# A nanobody against a C_GCAxxG_C_C family protein

The target was a C_GCAxxG_C_C family protein from Muribaculaceae, possibly a single domain of it: MENMKYTLDQRVERARQLRAQGYNCAQCLLLSFDDIIEGDSRLLADISHGFGSGLGASGEICGAVTGSAMVLGLVHKDLPRPELYRHVREAVTAFDNLEGYTDCRDLKKEGGKPCIDLITDAVALLHNRLSAQDA

The starting binder was a 117-residue nanobody: QVQLVESGGGLVQAGDSLRLSCAASGRTDSIFSMGWFRQAPGKERERVASITIALDRIDYADSVKGRFTISRDNAKRTLYLQMNTLKPEDTAVYYCAALQTAKNKYWGQGTQVTVSS

This is the structural model for those sequences.
């Protein structure tokens, strides 16, 4: 886990490339951390696919947030549940503090950021969180 | 512990310009984003402009695009908002905000901008 191979700029660029290939926000978030998460990338893409557009286009929680939770679950798979939940809760709080909302329907309101900017914001928040833990 | 102090507000006429400043002090070495928000009477606080420092990306509210410019002087640890072609609907208290970590969001005291027609 601790040997992150991508710099922040490289990870953000990977997320942009995934988006350009047609992956949704949850897939982009999860797969942009493929240097440190264990698992078959085809399976990871398939599992995360249904989380797009706020859980299958229902407008619920943003896929960039659920994608972050998936990364944290894989990276912290050996932690006790209360500790893993704390990491996830802090990631959700960071996103909410930055964007003002966590649900896809709210984030897409008039004047909201495009999804790629929400994705790259979430990538940067998570990257910086994981880098601080490595230090 | 980040302290934010705004300055540069005032009373101006429509079409005028103003430049707001936000001096940051304390533990500023890991600020993730900074931005300007505003709150008009009877309205919710809204984002005006922000810099996601980690990504070097600037975002503007649609209502201010082309008129306002956000910038940062890293040496002086100061965030600026250049407001051109001001309109009466820009009247609000303007707040500087900084997000340092997931839990550490800081706000300045606010500075009043009043634009008369």
């Amino acid at each position: 886990m601790e040997n992150m191979k991508y710099t922040l700029d490289q990870r953000v660029e990977r997320a942009r490339q995934l988006r350009a290939q047609g992956y949704n926000c949850a897939q982009c978030l999860l797969l942009s951390f493929d240097d440190i998460i264990e698992g078959d990338s085809r399976l990871l893409a398939d599992i995360s696919h249904g989380f797009g557009s706020g859980l299958g286009a229902s407008g619920e929680i943003c896929g960039a947030v659920t994608g972050s939770a998936m990364v944290l679950g894989l990276v912290h798979k050996d932690l006790p549940r209360p500790e893993l939940y704390r990491h996830v809760r802090e990631a959700v709080t960071a996103f909410d503090n930055l964007e003002g909302y966590t649900d896809c329907r709210d984030l897409k309101k008039e004047g909201g950021k495009p999804c790629i900017d929400l994705i790259t914001d979430a990538v940067a928040l998570l990257h910086n969180r994981l880098s601080a833990q490595d230090a | 512990q980040v302290q934010l102090v705004e300055s540069g507000g005032g009373l101006v006429q429509a079409g005028d310009s103003l430049r707001l400043s936000c001096a940051a002090s304390g533990r500023t070495d890991s600020i993730f984003s900074m931005g300007w928000f505003r709150q008009a009477p009877g309205k919710e606080r809204e984002r005006v402009a922000s810099i996601t420092i980690a990504l070097d990306r600037i975002d503007y509210a649609d209502s201010v695009k082309g008129r306002f410019t956000i910038s940062r002087d890293n040496a002086k640890r100061t965030l600026y908002l250049q407001m051109n072609t001001l309109k009466p609907e820009d009247t609000a208290v303007y707040y500087c905000a900084a997000l340092q970590t997931a839990k550490n969001k800081y706000w300045g005291q606010g500075t009043q901008v009043t634009v008369s027609s």

The site was mostly helical, with leucines L98 and L125 accompanied by polar N97 and N128, acidic D117 and D121, and a loop bearing K113. The binder's F32, in CDR1, lay against target L98, A124 and L125. CDR2 met the stretch from K113 to A124, and CDR3 the stretch from E90 to L98. Numbering runs sequentially along each chain and follows no antibody scheme.

All structures and binding changes were computed, and none was confirmed by measurement. Each variant was built on the baseline, meaning the best design up to that point, and compared with it.

## The CDR loops along the helical face

The first variant combined A to R at position 54 with L to Y at position 55, and its predicted affinity stood far below the baseline's. In CDR2, A54 had grazed target L8 and N128, while L55 had rested on T120 and A124. The variant could not be placed reliably on the target. Larger side chains may have crowded the helix, though the two effects could not be separated.

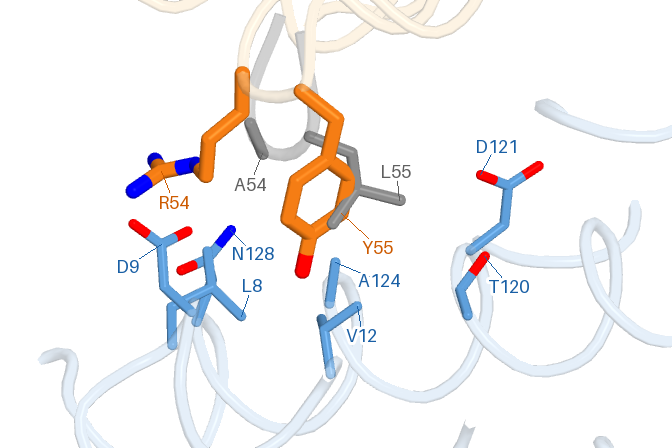
A to R at position 54 and L to Y at position 55 near target L8, T120, A124 and N128, with old side chains gray, new ones orange and target residues blue. The close-ups each come from a single predicted structure, whose polar contacts are dashed; the text goes by what most predictions agree on, which may be fewer bonds.

K to I at position 105 was predicted to be unfavorable for binding. This CDR3 lysine had hydrogen-bonded to the backbone of target N97, which an isoleucine side chain cannot do. Losing that bond may have mattered in this baseline, but no dependable pose was available to check.

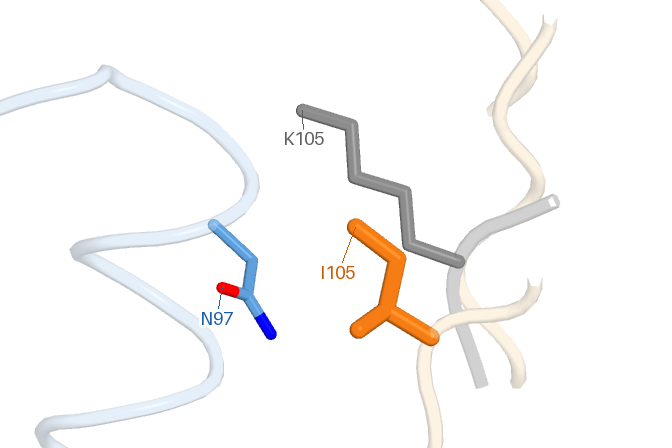
K to I at position 105, beside target N97.

With D to E at position 29, modelled binding resembled the baseline's. Neither side chain made lasting contact with the target from this CDR1 position, so an extra methylene presumably had little to affect. The baseline kept D29.

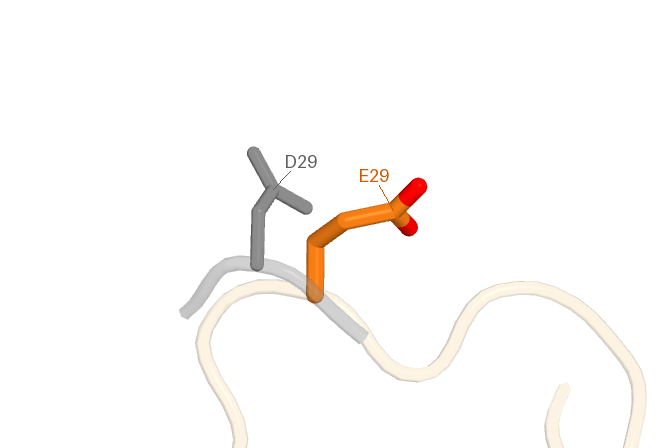
D to E at position 29, with no target residue close enough to draw.

When L to Y at position 99 was introduced, predicted binding weakened sharply. L99, in CDR3, had packed against target N97 and L98, and the variant had no convincing pose. A bigger ring with a polar hydroxyl probably suited that leucine-to-leucine contact poorly.

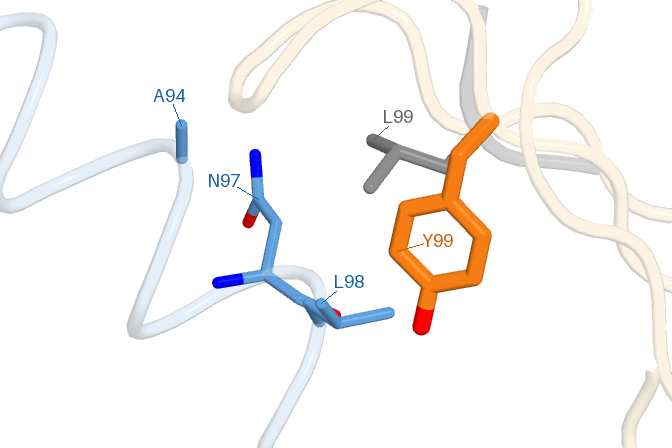
L to Y at position 99, laid onto the earlier pose near target A94, N97 and L98.

After F to Y at position 32, T to V at position 52 and L to R at position 99, computed affinity fell far below the baseline's. F32 and L99 had both lain against target L98, whereas T52 in CDR2 had only brushed D121. No trustworthy pose emerged. Bringing a hydroxyl and a charge to a nonpolar patch was a plausible cause, but no single substitution could be blamed.

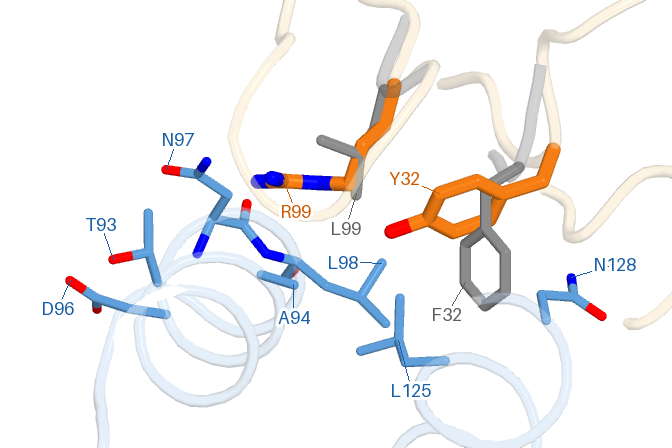
F to Y at position 32 and L to R at position 99, laid onto the earlier pose near target N97, L98 and L125.

## CDR3 near N97 and CDR2 near K113

K to G at position 103 was predicted to favor binding, and this variant became the baseline. K103 had packed against target E90 and formed a salt bridge with it. G103 gave up that pairing and hydrogen-bonded through its backbone to N97, while the binder's T101 gained contact with N128. Glycine allows backbone angles that other residues resist, so CDR3 may have settled more comfortably against the helices. Exposed salt bridges often contribute little, because water solvates the separated charges well.

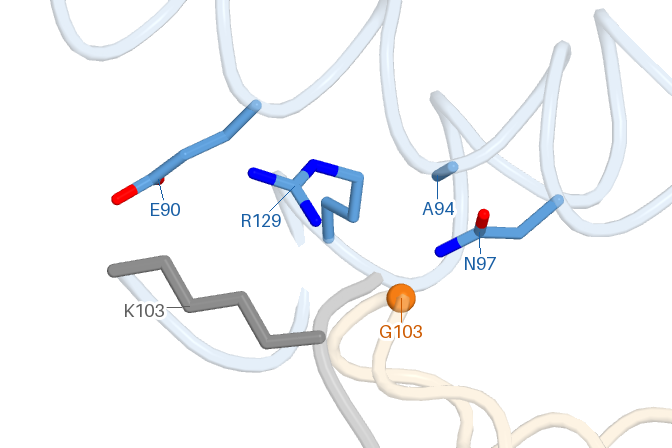
K to G at position 103, with target E90, A94, N97 and R129.

Predicted binding by the variant with D to R at position 59 and A to T at position 102 trailed the baseline's. D59, in CDR2, had touched target K113 while lying near the like-charged D117. R59 escaped that repulsion but set a positive side chain against K113, which the binder's R47 now also approached. In CDR3, T102 only skimmed target R129, where A102 had made a backbone hydrogen bond. Either the added positive charge or the lost bond could have accounted for the decline.

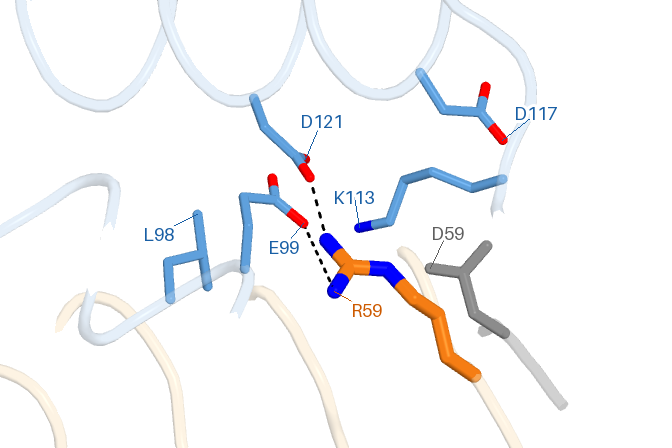
D to R at position 59, near target K113, D117 and D121.

## The surface around A124

Once F to L at position 32 was introduced, modelled binding weakened greatly. The phenyl ring had spanned target L98, A124 and L125, and the leucine variant found no reliable pose. Since leucine is also nonpolar, the ring's size and flat shape seemed to matter as well as its hydrophobicity.

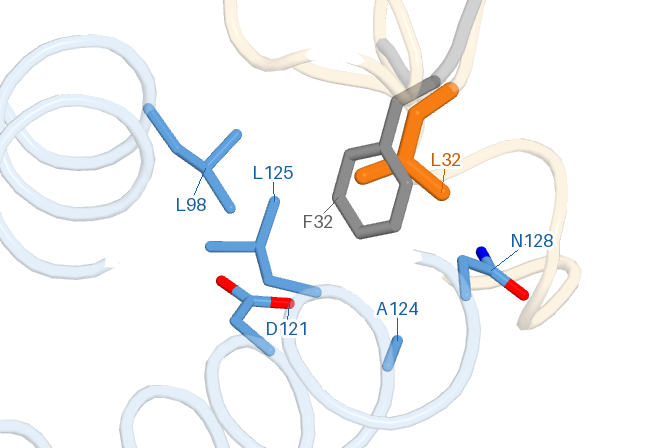
F to L at position 32, facing target L98, A124 and L125.

Predicted affinity after L to H at position 55 and G to I at position 103 stood well below the baseline's. L55 had covered target T120, D121 and A124, and G103 had made the backbone bond to N97. The variant's placement was uncertain. Histidine may have been too polar for its surroundings, or branched isoleucine too restrictive for CDR3.

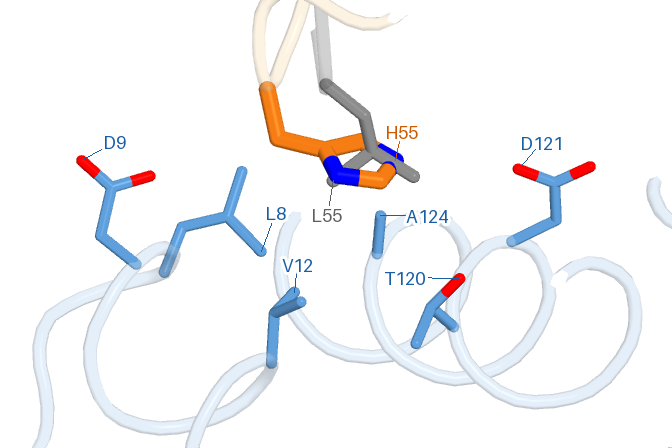
L to H at position 55, near target T120, D121 and A124.

L to P at position 55 with G to D at position 103 was computed to be strongly unfavorable, and it too lacked a credible pose. Proline shortens the side chain and constrains the backbone, which could have undone the packing on target T120 and A124. Aspartate might instead have disturbed the loop's approach to N97. Because both positions again changed together, their costs remained entangled.

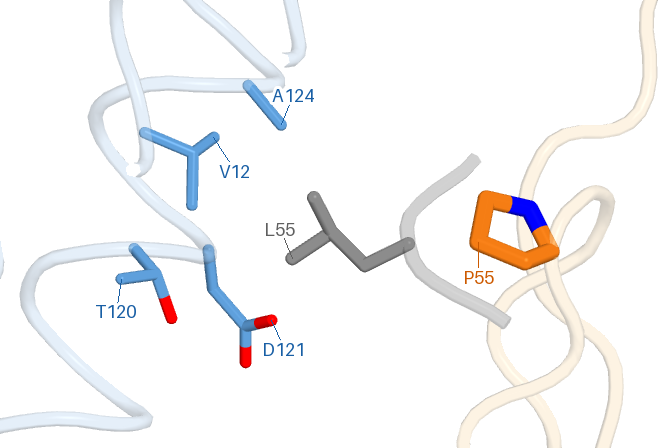
L to P at position 55, laid onto the earlier pose beside target T120, D121 and A124.

With T to V at position 52, A to S at position 54 and A to S at position 102, predicted binding surpassed the baseline's, and all three were carried forward. Position 52 traded a faint contact with target K113 for one with L98, a reasonable partner for valine, and still brushed D121. S54 remained lightly against L8 and N128, and S102 kept the backbone bond to R129. These small shifts did not clearly explain the gain. Valine 52 had also appeared in an earlier, much poorer variant, so that result had said little about the valine itself.

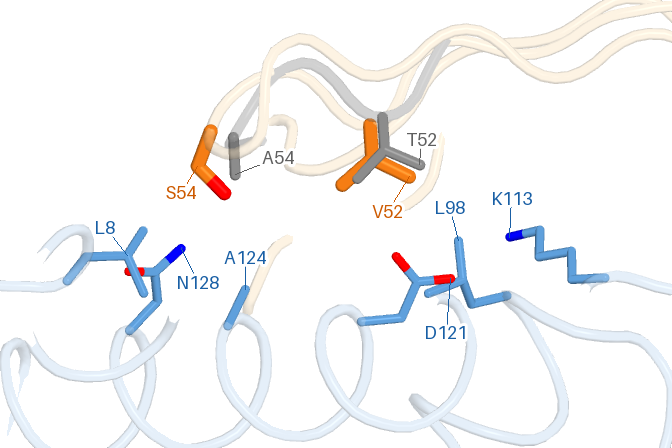
T to V at position 52 and A to S at position 54, near target L8, L98, D121 and N128.

When F to H at position 32 and S to V at position 54 were introduced, binding was expected to weaken. H32 still lay on target A124 and L125 but no longer on L98. V54 added a slight touch on A124, and the binder's T101 lost its packing against R129. A smaller, more polar ring probably suited the nonpolar patch less well, although valine, lacking serine's hydroxyl near N128, may have contributed.

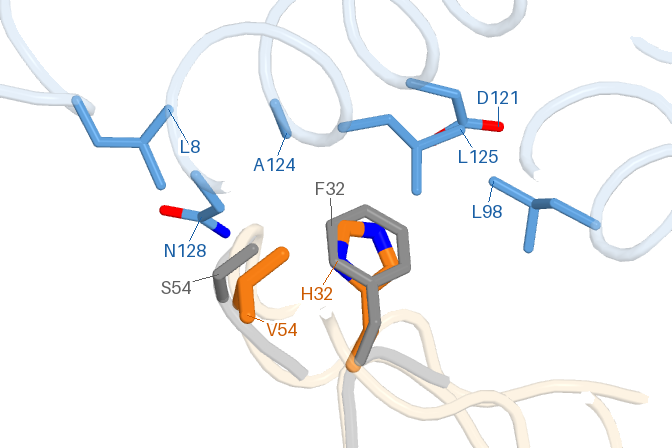
F to H at position 32 and S to V at position 54, with target L98, A124, L125 and N128.

## The acidic patch and the CDR3 edge

After R to Y at position 57, predicted affinity stood far below the baseline's. R57, in CDR2, had formed salt bridges with target D117 and D121 and a hydrogen bond to T120, despite the nearby positive K113. Tyrosine packed against K113 and D117 and hydrogen-bonded to D117, but offered no charge. The binder also lost L55's contact with T120 and D59's salt bridge to K113. The arginine thus appeared both to match the acidic patch and to hold its neighbors in place.

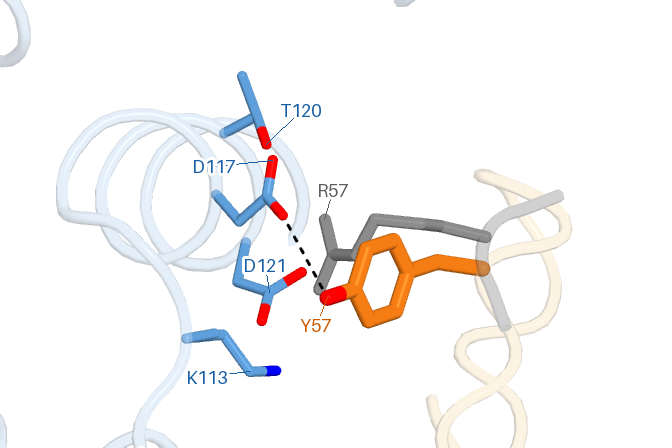
R to Y at position 57, among target K113, D117, T120 and D121.

Q to F at position 100 together with K to I at position 105 was predicted to be favorable, and the pair entered the baseline. Q100 had made no persistent contact, whereas F100 just reached target A94. I105 lost the lysine's hydrogen bond but stayed packed against N97. Elsewhere, the binder's T101 gained packing on L125 and R57 bonded to the backbone of D117, while F32 left L98 and S102 lost its bond to R129. Isoleucine 105 had fared worse alone in an earlier baseline, so its effect apparently depended on F100 or on the intervening substitutions.

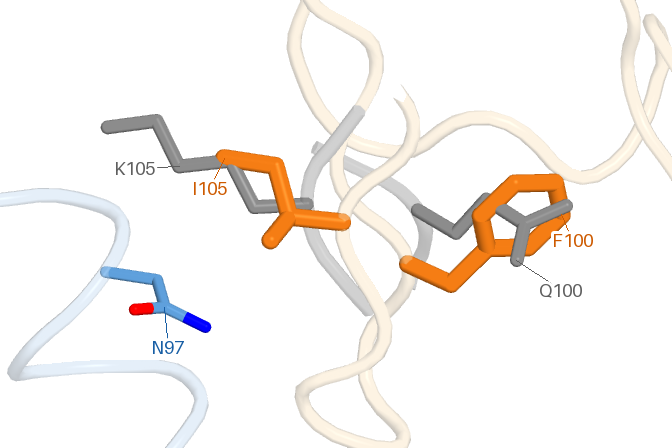
Q to F at position 100 and K to I at position 105, with target N97.

Modelled binding with D to E at position 29, S to A at position 33 and T to A at position 101 resembled the baseline's, and none was retained. Position 29 again made no stable contact, and position 33, also in CDR1, still only grazed target L98. A101 kept contact with N128 but lost threonine's packing on L125 and R129 and its backbone bond to R129. The binder's S54 also lost a hydrogen bond to N128. The contacts did not explain why these losses had no apparent cost.

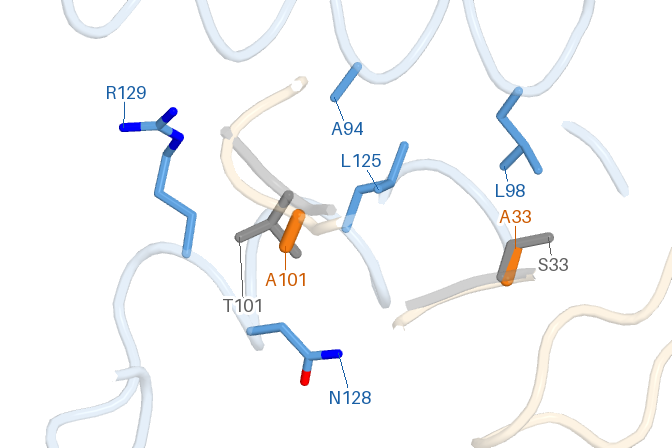
S to A at position 33 and T to A at position 101, near target L98, L125, N128 and R129.

## What the target asks of a binder

The best design carried V52, S54, F100, S102, G103 and I105. It had a confidently modelled interface and was predicted to bind far better than the start: QVQLVESGGGLVQAGDSLRLSCAASGRTDSIFSMGWFRQAPGKERERVASIVISLDRIDYADSVKGRFTISRDNAKRTLYLQMNTLKPEDTAVYYCAALFTSGNIYWGQGTQVTVSS

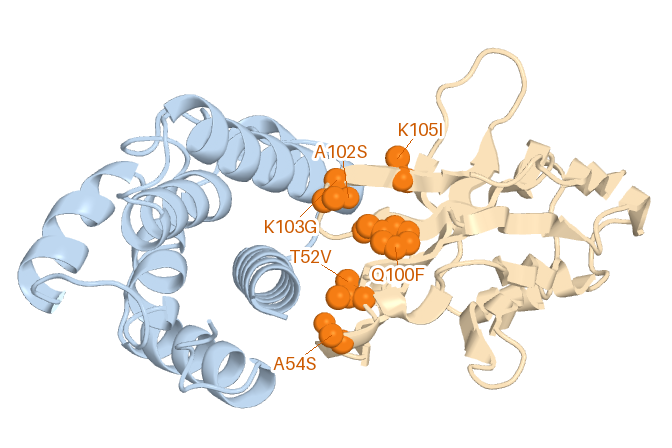
The final complex, with the target pale blue, the binder pale orange and side chains that differ from the start as orange spheres.

The predictions favored phenylalanine at binder position 32 over target A124 and L125, leucine at 99 against N97 and L98, and arginine at 57 facing D117 and D121. Single substitutions at each were very costly. Leucine at 55, on T120 and A124, also looked worth keeping, although it was never changed alone.

Around this core, the predictions favored glycine at 103, with its backbone bonded to N97, and aspartate at 59 opposite K113, on less direct evidence. Nonpolar V52 by L98 and small, polar S54 by N128 gained only as a group with S102, and F100 and I105 only as a pair. Position 29 tolerated either acid, and the salt bridge to E90 was dispensable. The changes to avoid were polar or ill-fitting side chains at the leucine patch, loss of the positive charge at 57 and, more tentatively, bulk at 54 or added positive charge near K113.